The target is bacterial holo-[acyl-carrier-protein] synthase, which attaches phosphopantetheine to acyl carrier protein. The site spans helices, strands and loops, mixing hydrophobic patches with acidic and basic side chains.

Target sequence: MKLMELPNFYIGTDITEVKRINKLLLRIGERFKNKVFTTLEQKYCDSKSIPAIHYAGRFSAKEAIIKSIKSSGYKNTISFKSIEVLPSDSGIPLVFLHFELECECKVSISHINSYATATALYIQK

Starting antibody Fv: VH: EVQLVQSGAEVKKPGASVKVSCKASGYTFTSYFVHWVRQAPGQGLEWIGYISLKYGRTTYRRKFQGRVTMTADTSTSTVYMELSSLRSEDTAVYYCARSLPNVRGLAYWGQGTLVTVSS VL: DVQVTQSPSSLSASVGDRVTITCRSSQSDSLFGVNNDASWYLHKPGKAPQLLIYESSKRASGVPDRFSGSGSGTDFTLTISSLQPEDFATYYCQQPQYYEITFGQGTKVEIK

Structure prediction before any mutation:
Amino acid sequence: MKLMELPNFYIGTDITEVKRINKLLLRIGERFKNKVFTTLEQKYCDSKSIPAIHYAGRFSAKEAIIKSIKSSGYKNTISFKSIEVLPSDSGIPLVFLHFELECECKVSISHINSYATATALYIQK
Amino acid sequence: EVQLVQSGAEVKKPGASVKVSCKASGYTFTSYFVHWVRQAPGQGLEWIGYISLKYGRTTYRRKFQGRVTMTADTSTSTVYMELSSLRSEDTAVYYCARSLPNVRGLAYWGQGTLVTVSS
Amino acid sequence: DVQVTQSPSSLSASVGDRVTITCRSSQSDSLFGVNNDASWYLHKPGKAPQLLIYESSKRASGVPDRFSGSGSGTDFTLTISSLQPEDFATYYCQQPQYYEITFGQGTKVEIK
């Protein structure tokens, strides 16, 4: 049994207007998707009845995660596409970082028709 | 001290597969990606991909998708890279490598494994 | 796919010379990120590559002061202020793009 350490915690939050995301999807579609979202994220969001809501959710999640990591003093640029947020089998959002960082990172996403929001917890190891 | 020790040189015929091992020590094995990089004779360094032990996921450069498989054995702290359907242009020295903590520079390298593909 | 191009591809120099090598990426992610993290490597035949510079300008452990890095965005520079006999090697830059790593084609520094 491991003793519980007292880690440094960092929180990030973000809110995104679904209309803004929908406008980006309509105006610059593939460029926006390919710059921000992984192929698996696009497959997931595009499978939904209102893709813009789910794209807005992932966008908010990535912003929240970046803010939480940057709050720790992390200096390197973090691209949106290097953060991947995919549902578990039960629908819980799982975070995959495509760069090496000694951490645990969690995110929760909520939305209504007009807004998506996310809260991220970054636990520095 | 971080160490990456690779398996020995291999000679293979076209169409065969090769599996190169990379045994890690001196750090928490599951906390870091292991990258694979090769250098063919007279050529520069070429990134192949990585395995993330933390997430149990792999990422391969598009050129190698479908021919490369990376796996790990946590009980022996060993990563494997298997390259199939070998061609003569796959002749190269293959390296495993690991970054510095929290940065993207590859500071720790295995000694290299020469894979020769010839008829 | 992103291309990373080094310049020059080779050069001849004498001990004591100042050497400058540049590294340029064909693409920048200016919309949702920037490439401001470059690494530089020294590579000699029969040896594993050696990390010289990371995060564009930070020297790796044990790397002499004569090696310096600079740059931002897609354009980066390695400078060797006074070339030494052990510096004759091939130099590679590396720029990460999302979750891929791209090496430049290399710059061979030869003794004049």
């Amino acid at each position: 049994m491991k003793l519980m350490e007292l880690p440094n915690f960092y929180i990030g939050t973000d809110i995104t207007e679904v209309k803004r995301i929908n406008k980006l999807l309509l105006r610059i579609g593939e460029r926006f998707k390919n710059k921000v979202f992984t192929t698996l994220e696009q497959k997931y969001c595009d499978s939904k009845s209102i893709p813009a809501i789910h794209y807005a959710g992932r966008f908010s999640a990535k912003e929240a995660i970046i803010k939480s990591i940057k709050s720790s003093g992390y200096k390197n640029t973090i691209s949106f596409k290097s953060i991947e947020v995919l549902p578990s089998d039960s629908g819980i959002p799982l975070v995959f970082l495509h760069f090496e960082l000694e951490c645990e990172c969690k995110v929760s996403i909520s939305h209504i028709n007009s807004y998506a929001t996310a809260t991220a917890l970054y636990i520095q190891k | 001290e971080v160490q990456l020790v690779q398996s020995g040189a291999e000679v293979k015929k076209p169409g065969a597969s090769v599996k190169v091992s990379c045994k890690a020590s001196g750090y928490t094995f599951t906390s870091y990606f292991v990258h694979w990089v090769r250098q063919a004779p007279g050529q520069g360094l070429e990134w192949i991909g990585y395995i993330s032990l933390k997430y149990g996921r792999t990422t391969y450069r598009r050129k190698f998708q479908g021919r490369v498989t990376m796996t790990a054995d946590t009980s022996t702290s060993t990563v494997y890279m298997e390259l199939s359907s070998l061609r003569s242009e796959d002749t190269a020295v293959y390296y495993c490598a690991r970054s510095l903590p929290n940065v993207r520079g590859l500071a720790y390298w295995g000694q290299g494994t020469l894979v020769t593909v010839s008829s | 796919d992103v291309q990373v191009t080094q310049s020059p591809s080779s050069l001849s120099a004498s001990v004591g010379d100042r050497v400058t090598i540049t590294c340029r990426s064909s693409q920048s992610d200016s919309l949702f990120g920037v490439n401001n993290d470059a690494s530089w490597y020294l590579h000699k035949p029969g040896k594993a590559p050696q990390l010289l510079i990371y995060e564009s300008s930070k020297r790796a452990s044990g790397v002499p002061d004569r090696f310096s890095g600079s740059g931002s965005g897609t354009d980066f520079t390695l400078t060797i202020s006074s070339l030494q006999p052990e510096d004759f090697a091939t130099y590679y830059c590396q720029q990460p793009q999302y979750y891929e790593i791209t090496f430049g084609q290399g710059t061979k520094v030869e003794i004049k």

All structures are modeled, and every effect on binding is a prediction drawn from them rather than a measurement. Numbering is sequential along each chain. Binder residues are marked VH or VL, and unmarked residues belong to the target. Each variant is built on and compared with the template, the best design so far.

For VH tyrosine 50 to serine with VH tyrosine 55 to valine, the prediction is far worse binding. In the template's CDR-H2, VH Tyr50 hydrogen-bonds to His98 and VH Tyr55 rests against the strand residues Phe96 and Leu97. Shorter side chains probably lack this reach, although the variant yields no reliable structure and neither mutation is isolated.

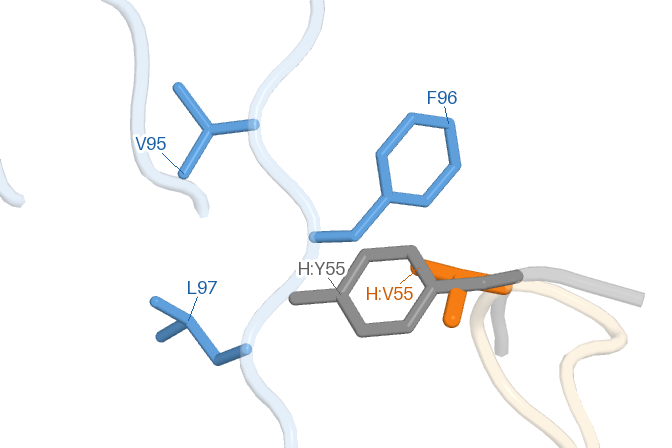
VH tyrosine 55 to valine beside Phe96 and Leu97, with the old side chain gray, the new one orange and target residues blue. Here and below, any dashes link polar atoms that lie close in one sampled model; the description keeps to bonds found in a majority of the models.

With VH valine 103 to threonine, VH arginine 104 to asparagine and VL valine 34 to aspartate, binding is predicted to be looser than the template's. Originally, VH Val103 grazes Asn76 and Glu100, VH Arg104 lies against Phe99, and VL Val34 meets Thr77. The replacements offer less nonpolar surface for packing, but their contacts cannot be assigned confidently.

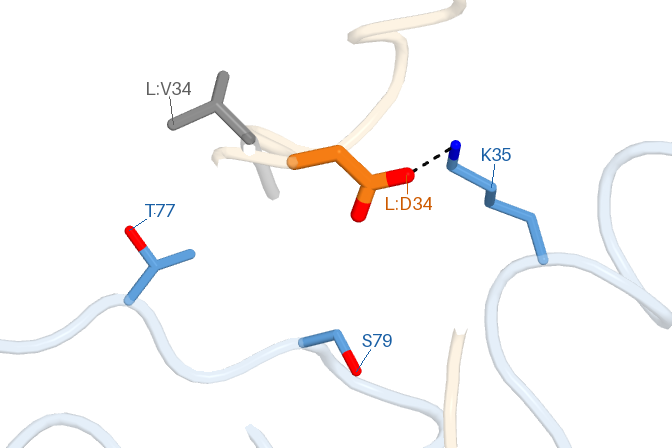
VL valine 34 to aspartate near Lys35, Thr77 and Ser79.

With VL glutamine 27 to tryptophan, VL phenylalanine 32 to methionine and VL tyrosine 98 to glutamine, the interaction is expected to suffer. VL Gln27 has no stable contact, whereas VL Phe32 in CDR-L1 nestles among target Phe32, Lys35, Val36, Phe59 and Phe80, and VL Tyr98 contacts Ser79 and Lys81. Methionine may suit this aromatic patch less well, though the variant's placement is uncertain.

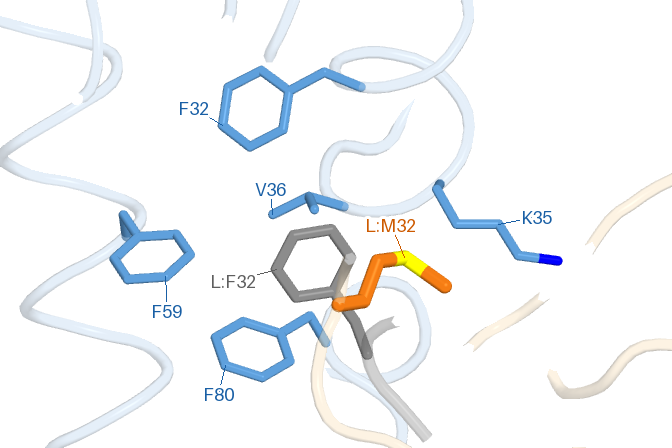
VL phenylalanine 32 to methionine among target Phe32, Val36, Phe59 and Phe80.

Bearing VL tyrosine 99 to glutamate, the Fv is predicted to bind far less strongly. This CDR-L3 tyrosine lies against Lys81 and His98. No dependable structure emerges, but the result suggests that a negative charge cannot replace hydrophobic packing here, even beside a lysine.

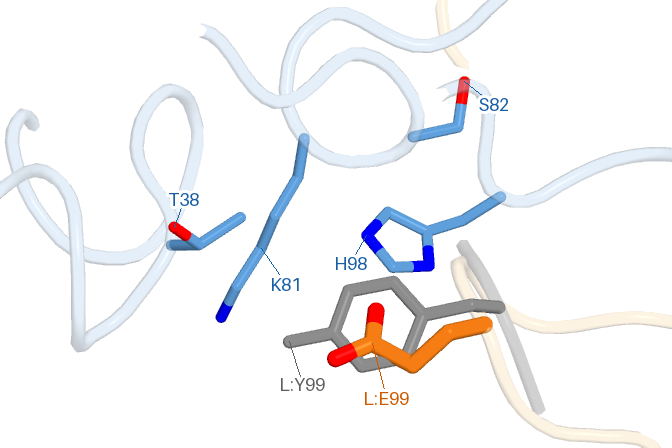
VL tyrosine 99 to glutamate near Lys81, Ser82 and His98.

For VH arginine 104 to asparagine, VL asparagine 36 to lysine and VL tyrosine 99 to arginine, the computed outcome is far worse binding. The original residues respectively contact Phe99, hydrogen-bond to Thr77, and rest against Lys81 and His98. The new arrangement is unresolved. VL position 99 may tolerate neither charge, although the accompanying mutations could also be responsible.

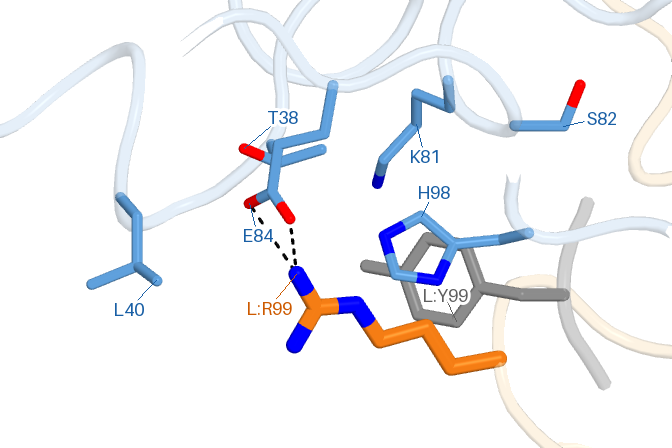
VL tyrosine 99 to arginine near Lys81, Glu84 and His98.

With VH serine 31 to arginine and VL proline 96 to phenylalanine, modeled binding is tighter than the template's. Neither original residue engages the target consistently. VH Arg31 in CDR-H1 now forms a salt bridge with Glu102, while VL Phe96 brushes His98. Elsewhere, VL Asp29 pairs with Lys35 and VL Phe32 gains a backbone hydrogen bond with Phe80, but VH Tyr32 and VH Asn102 lose their hydrogen bonds to Glu102. Charge complementarity may contribute, and both mutations enter the template.

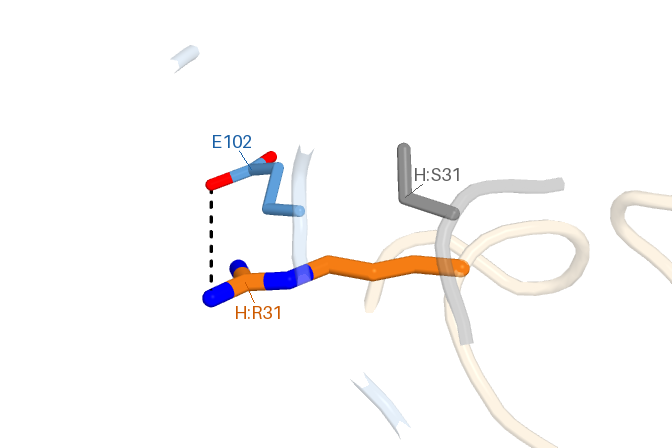
VH serine 31 to arginine beside Glu102.

With VH tyrosine 32 to arginine, VH leucine 106 to phenylalanine and VL tyrosine 99 to isoleucine, the interaction is predicted to benefit. VH position 32 exchanges packing against Glu100 for salt bridges with Glu100 and Glu102, while VH Arg31 loses its bridge and VH Asn102 regains its hold on that loop. VL Ile99 keeps His98 and trades Lys81 for Ser82, consistent with a need for hydrophobic bulk rather than a ring. VH position 106 still makes no steady contact. All three mutations are retained, with their separate contributions unknown.

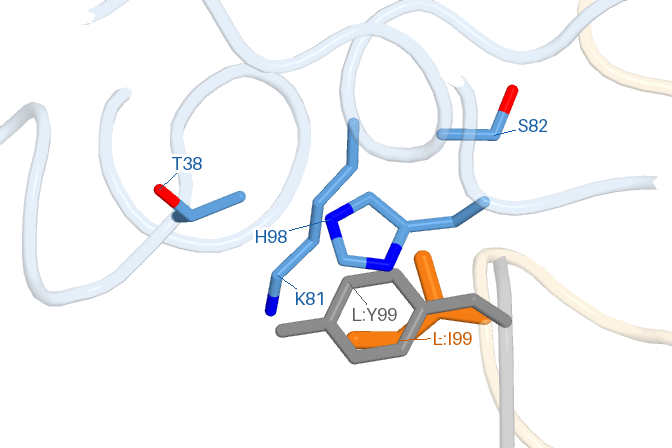
VL tyrosine 99 to isoleucine near Lys81, Ser82 and His98.

Bearing VH asparagine 102 to arginine, the Fv is expected to bind less strongly. The CDR-H3 asparagine fits against Leu101 and hydrogen-bonds to the Glu102 backbone, whereas arginine only skims Asn76 and Gln124. A short amide apparently serves this position better than another positive charge near the acidic loop.

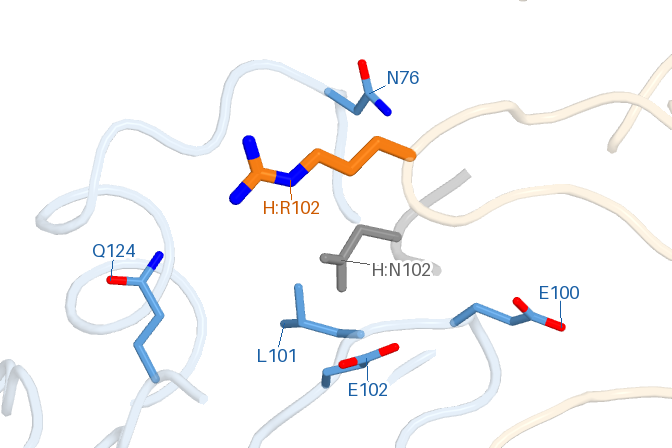
VH asparagine 102 to arginine near Asn76, Leu101, Glu102 and Gln124.

For VH asparagine 102 to phenylalanine, VL phenylalanine 32 to serine and VL tyrosine 98 to serine, the prediction is far worse binding. VH Phe102 contacts Tyr74 and Leu101 but forfeits the backbone hydrogen bond. VL Ser32 touches Phe80 in place of target Phe32 and Val36, and VL Ser98 gives up Lys35 and Lys81. Vacating the hydrophobic patch is one plausible cost among several.

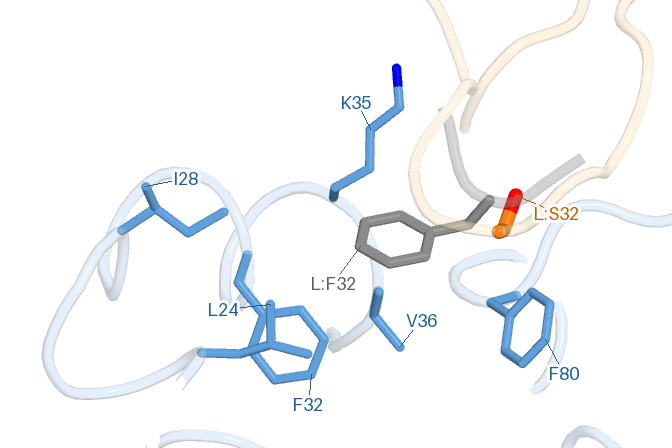
VL phenylalanine 32 to serine near target Phe32, Val36 and Phe80.

With VH arginine 32 to glycine, VL aspartate 29 to asparagine and VL tyrosine 98 to glycine, predicted binding is about on par with the template's. VH Gly32 loses the glutamate salt bridges, VL Gly98 loses Lys35 and Lys81, and VL position 29 stays marginal to Lys35. A hydrogen bond gained between VH Ser99 and Glu100 may partly compensate, or the mutations may offset one another. The template is unchanged.

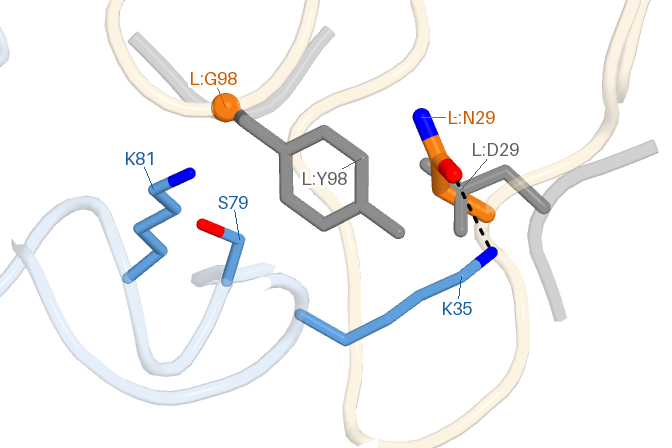
VL tyrosine 98 to glycine and VL aspartate 29 to asparagine near Lys35, Ser79 and Lys81.

With VL tyrosine 98 to glycine alone, the interaction is expected to benefit. The tyrosine hydrogen-bonds to Lys35 and leans on Lys35 and Lys81, whereas glycine scarcely reaches Ser79 and Ser82. These contacts do not explain the gain, which might reflect reduced crowding or a freer CDR-L3 backbone. The mutation is kept. By comparison, removing VH Arg32, VL Asp29 or both probably cancels this advantage in the preceding variant.

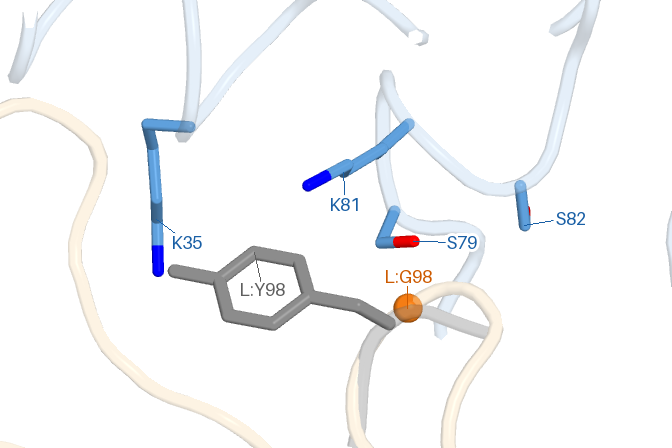
VL tyrosine 98 to glycine near Lys35, Ser79, Lys81 and Ser82.

Bearing VH serine 99 to asparagine and VL aspartate 37 to glutamine, the Fv binds with roughly unchanged predicted strength. VH position 99 remains at the fringe of Glu100, while VL Gln37 newly reaches Asn76 and hydrogen-bonds to it. That bond may merely replace one with water. Neither mutation is retained.

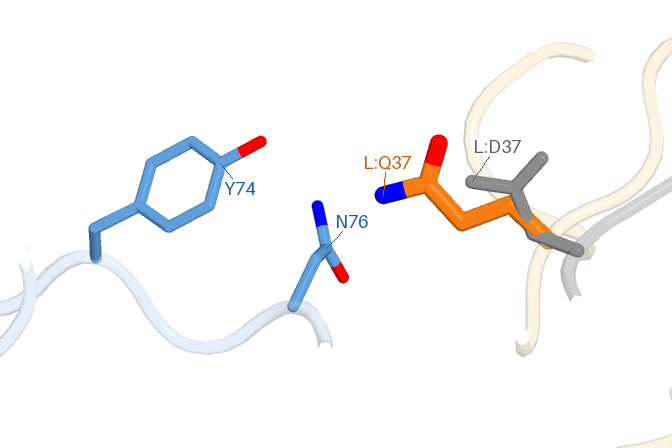
VL aspartate 37 to glutamine near Tyr74 and Asn76.

For VH proline 101 to arginine, VL asparagine 35 to glutamate and VL glutamine 97 to tyrosine, the computed outcome is worse binding. VH Arg101 adds a salt bridge to the existing contact with Glu102, and VL Tyr97 gains a hydrogen bond to Lys35. However, VL Glu35 loses the hydrogen bond to Thr77, and VL Asp29 loses a salt bridge with target Arg31. These losses, perhaps with that of proline's rigidity, appear to outweigh the additions.

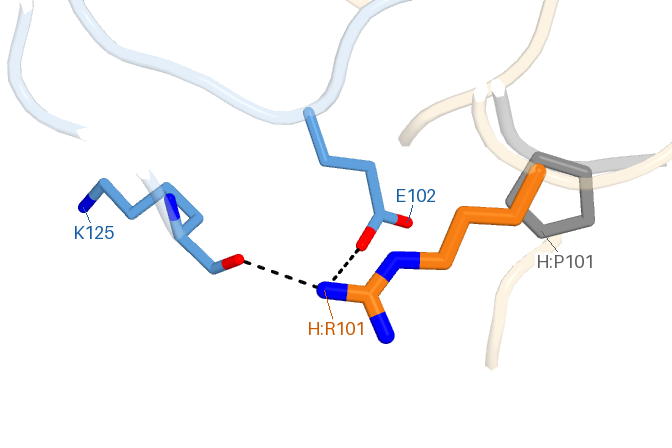
VH proline 101 to arginine near Glu102 and Lys125.

With VL valine 34 to glutamate, modeled binding is about level with the template's. Valine only brushes Lys35, whereas glutamate forms a salt bridge with it, contacts Ser79 and hydrogen-bonds to the Phe80 backbone. The cost of desolvating the carboxylate may cancel these gains, and the template stands.

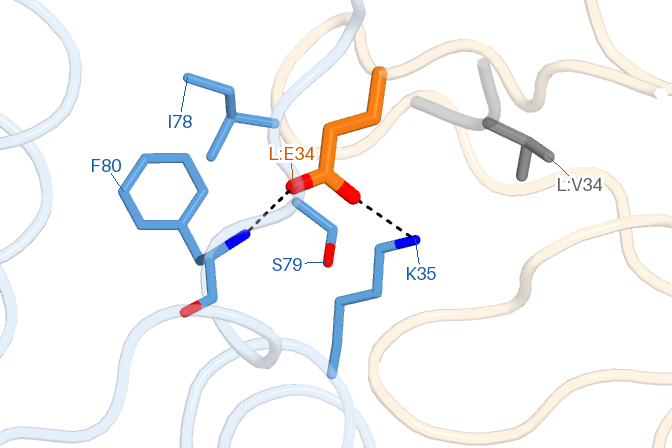
VL valine 34 to glutamate near Lys35, Ser79 and Phe80, with the old binder superimposed on the new pose.

The best design carries VH Arg31, VH Arg32, VH Phe106, VL Phe96, VL Gly98 and VL Ile99. It is predicted to bind far better than the starting Fv, and its interface is modeled with moderate confidence.

Final sequence: VH: EVQLVQSGAEVKKPGASVKVSCKASGYTFTRRFVHWVRQAPGQGLEWIGYISLKYGRTTYRRKFQGRVTMTADTSTSTVYMELSSLRSEDTAVYYCARSLPNVRGFAYWGQGTLVTVSS VL: DVQVTQSPSSLSASVGDRVTITCRSSQSDSLFGVNNDASWYLHKPGKAPQLLIYESSKRASGVPDRFSGSGSGTDFTLTISSLQPEDFATYYCQQFQGIEITFGQGTKVEIK

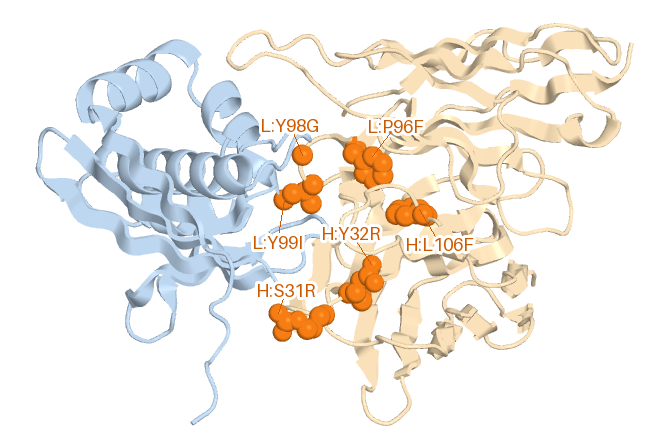
The final complex, with the target pale blue, the binder pale orange and side chains that differ from the start as orange spheres.

The predictions favor aromatic anchors across the site: VH Phe33 against His98 to Glu100, VH Tyr50 hydrogen-bonded to His98, VH Tyr55 on Phe96 and Leu97, and VL Phe32 against target Phe32, Val36 and Phe59. Polar support comes from short amides, with VH Asn102 at the Glu102 backbone and VL Asn35 at Thr77. The unvaried VH Lys54 and VH Arg57 engage the target backbone and Glu84, respectively. Arginines in CDR-H1 accompany predicted gains, although they arrive with other mutations and their salt bridges are not steady features of the final model. In CDR-L3, the models prefer glycine over tyrosine at VL position 98 and an uncharged, hydrophobic residue at VL position 99. They argue against charge at VL position 99, bulky replacements for VH Asn102, and shrinking the CDR-H2 tyrosines or VL Phe32. An added salt bridge or hydrogen bond does not by itself ensure tighter predicted binding.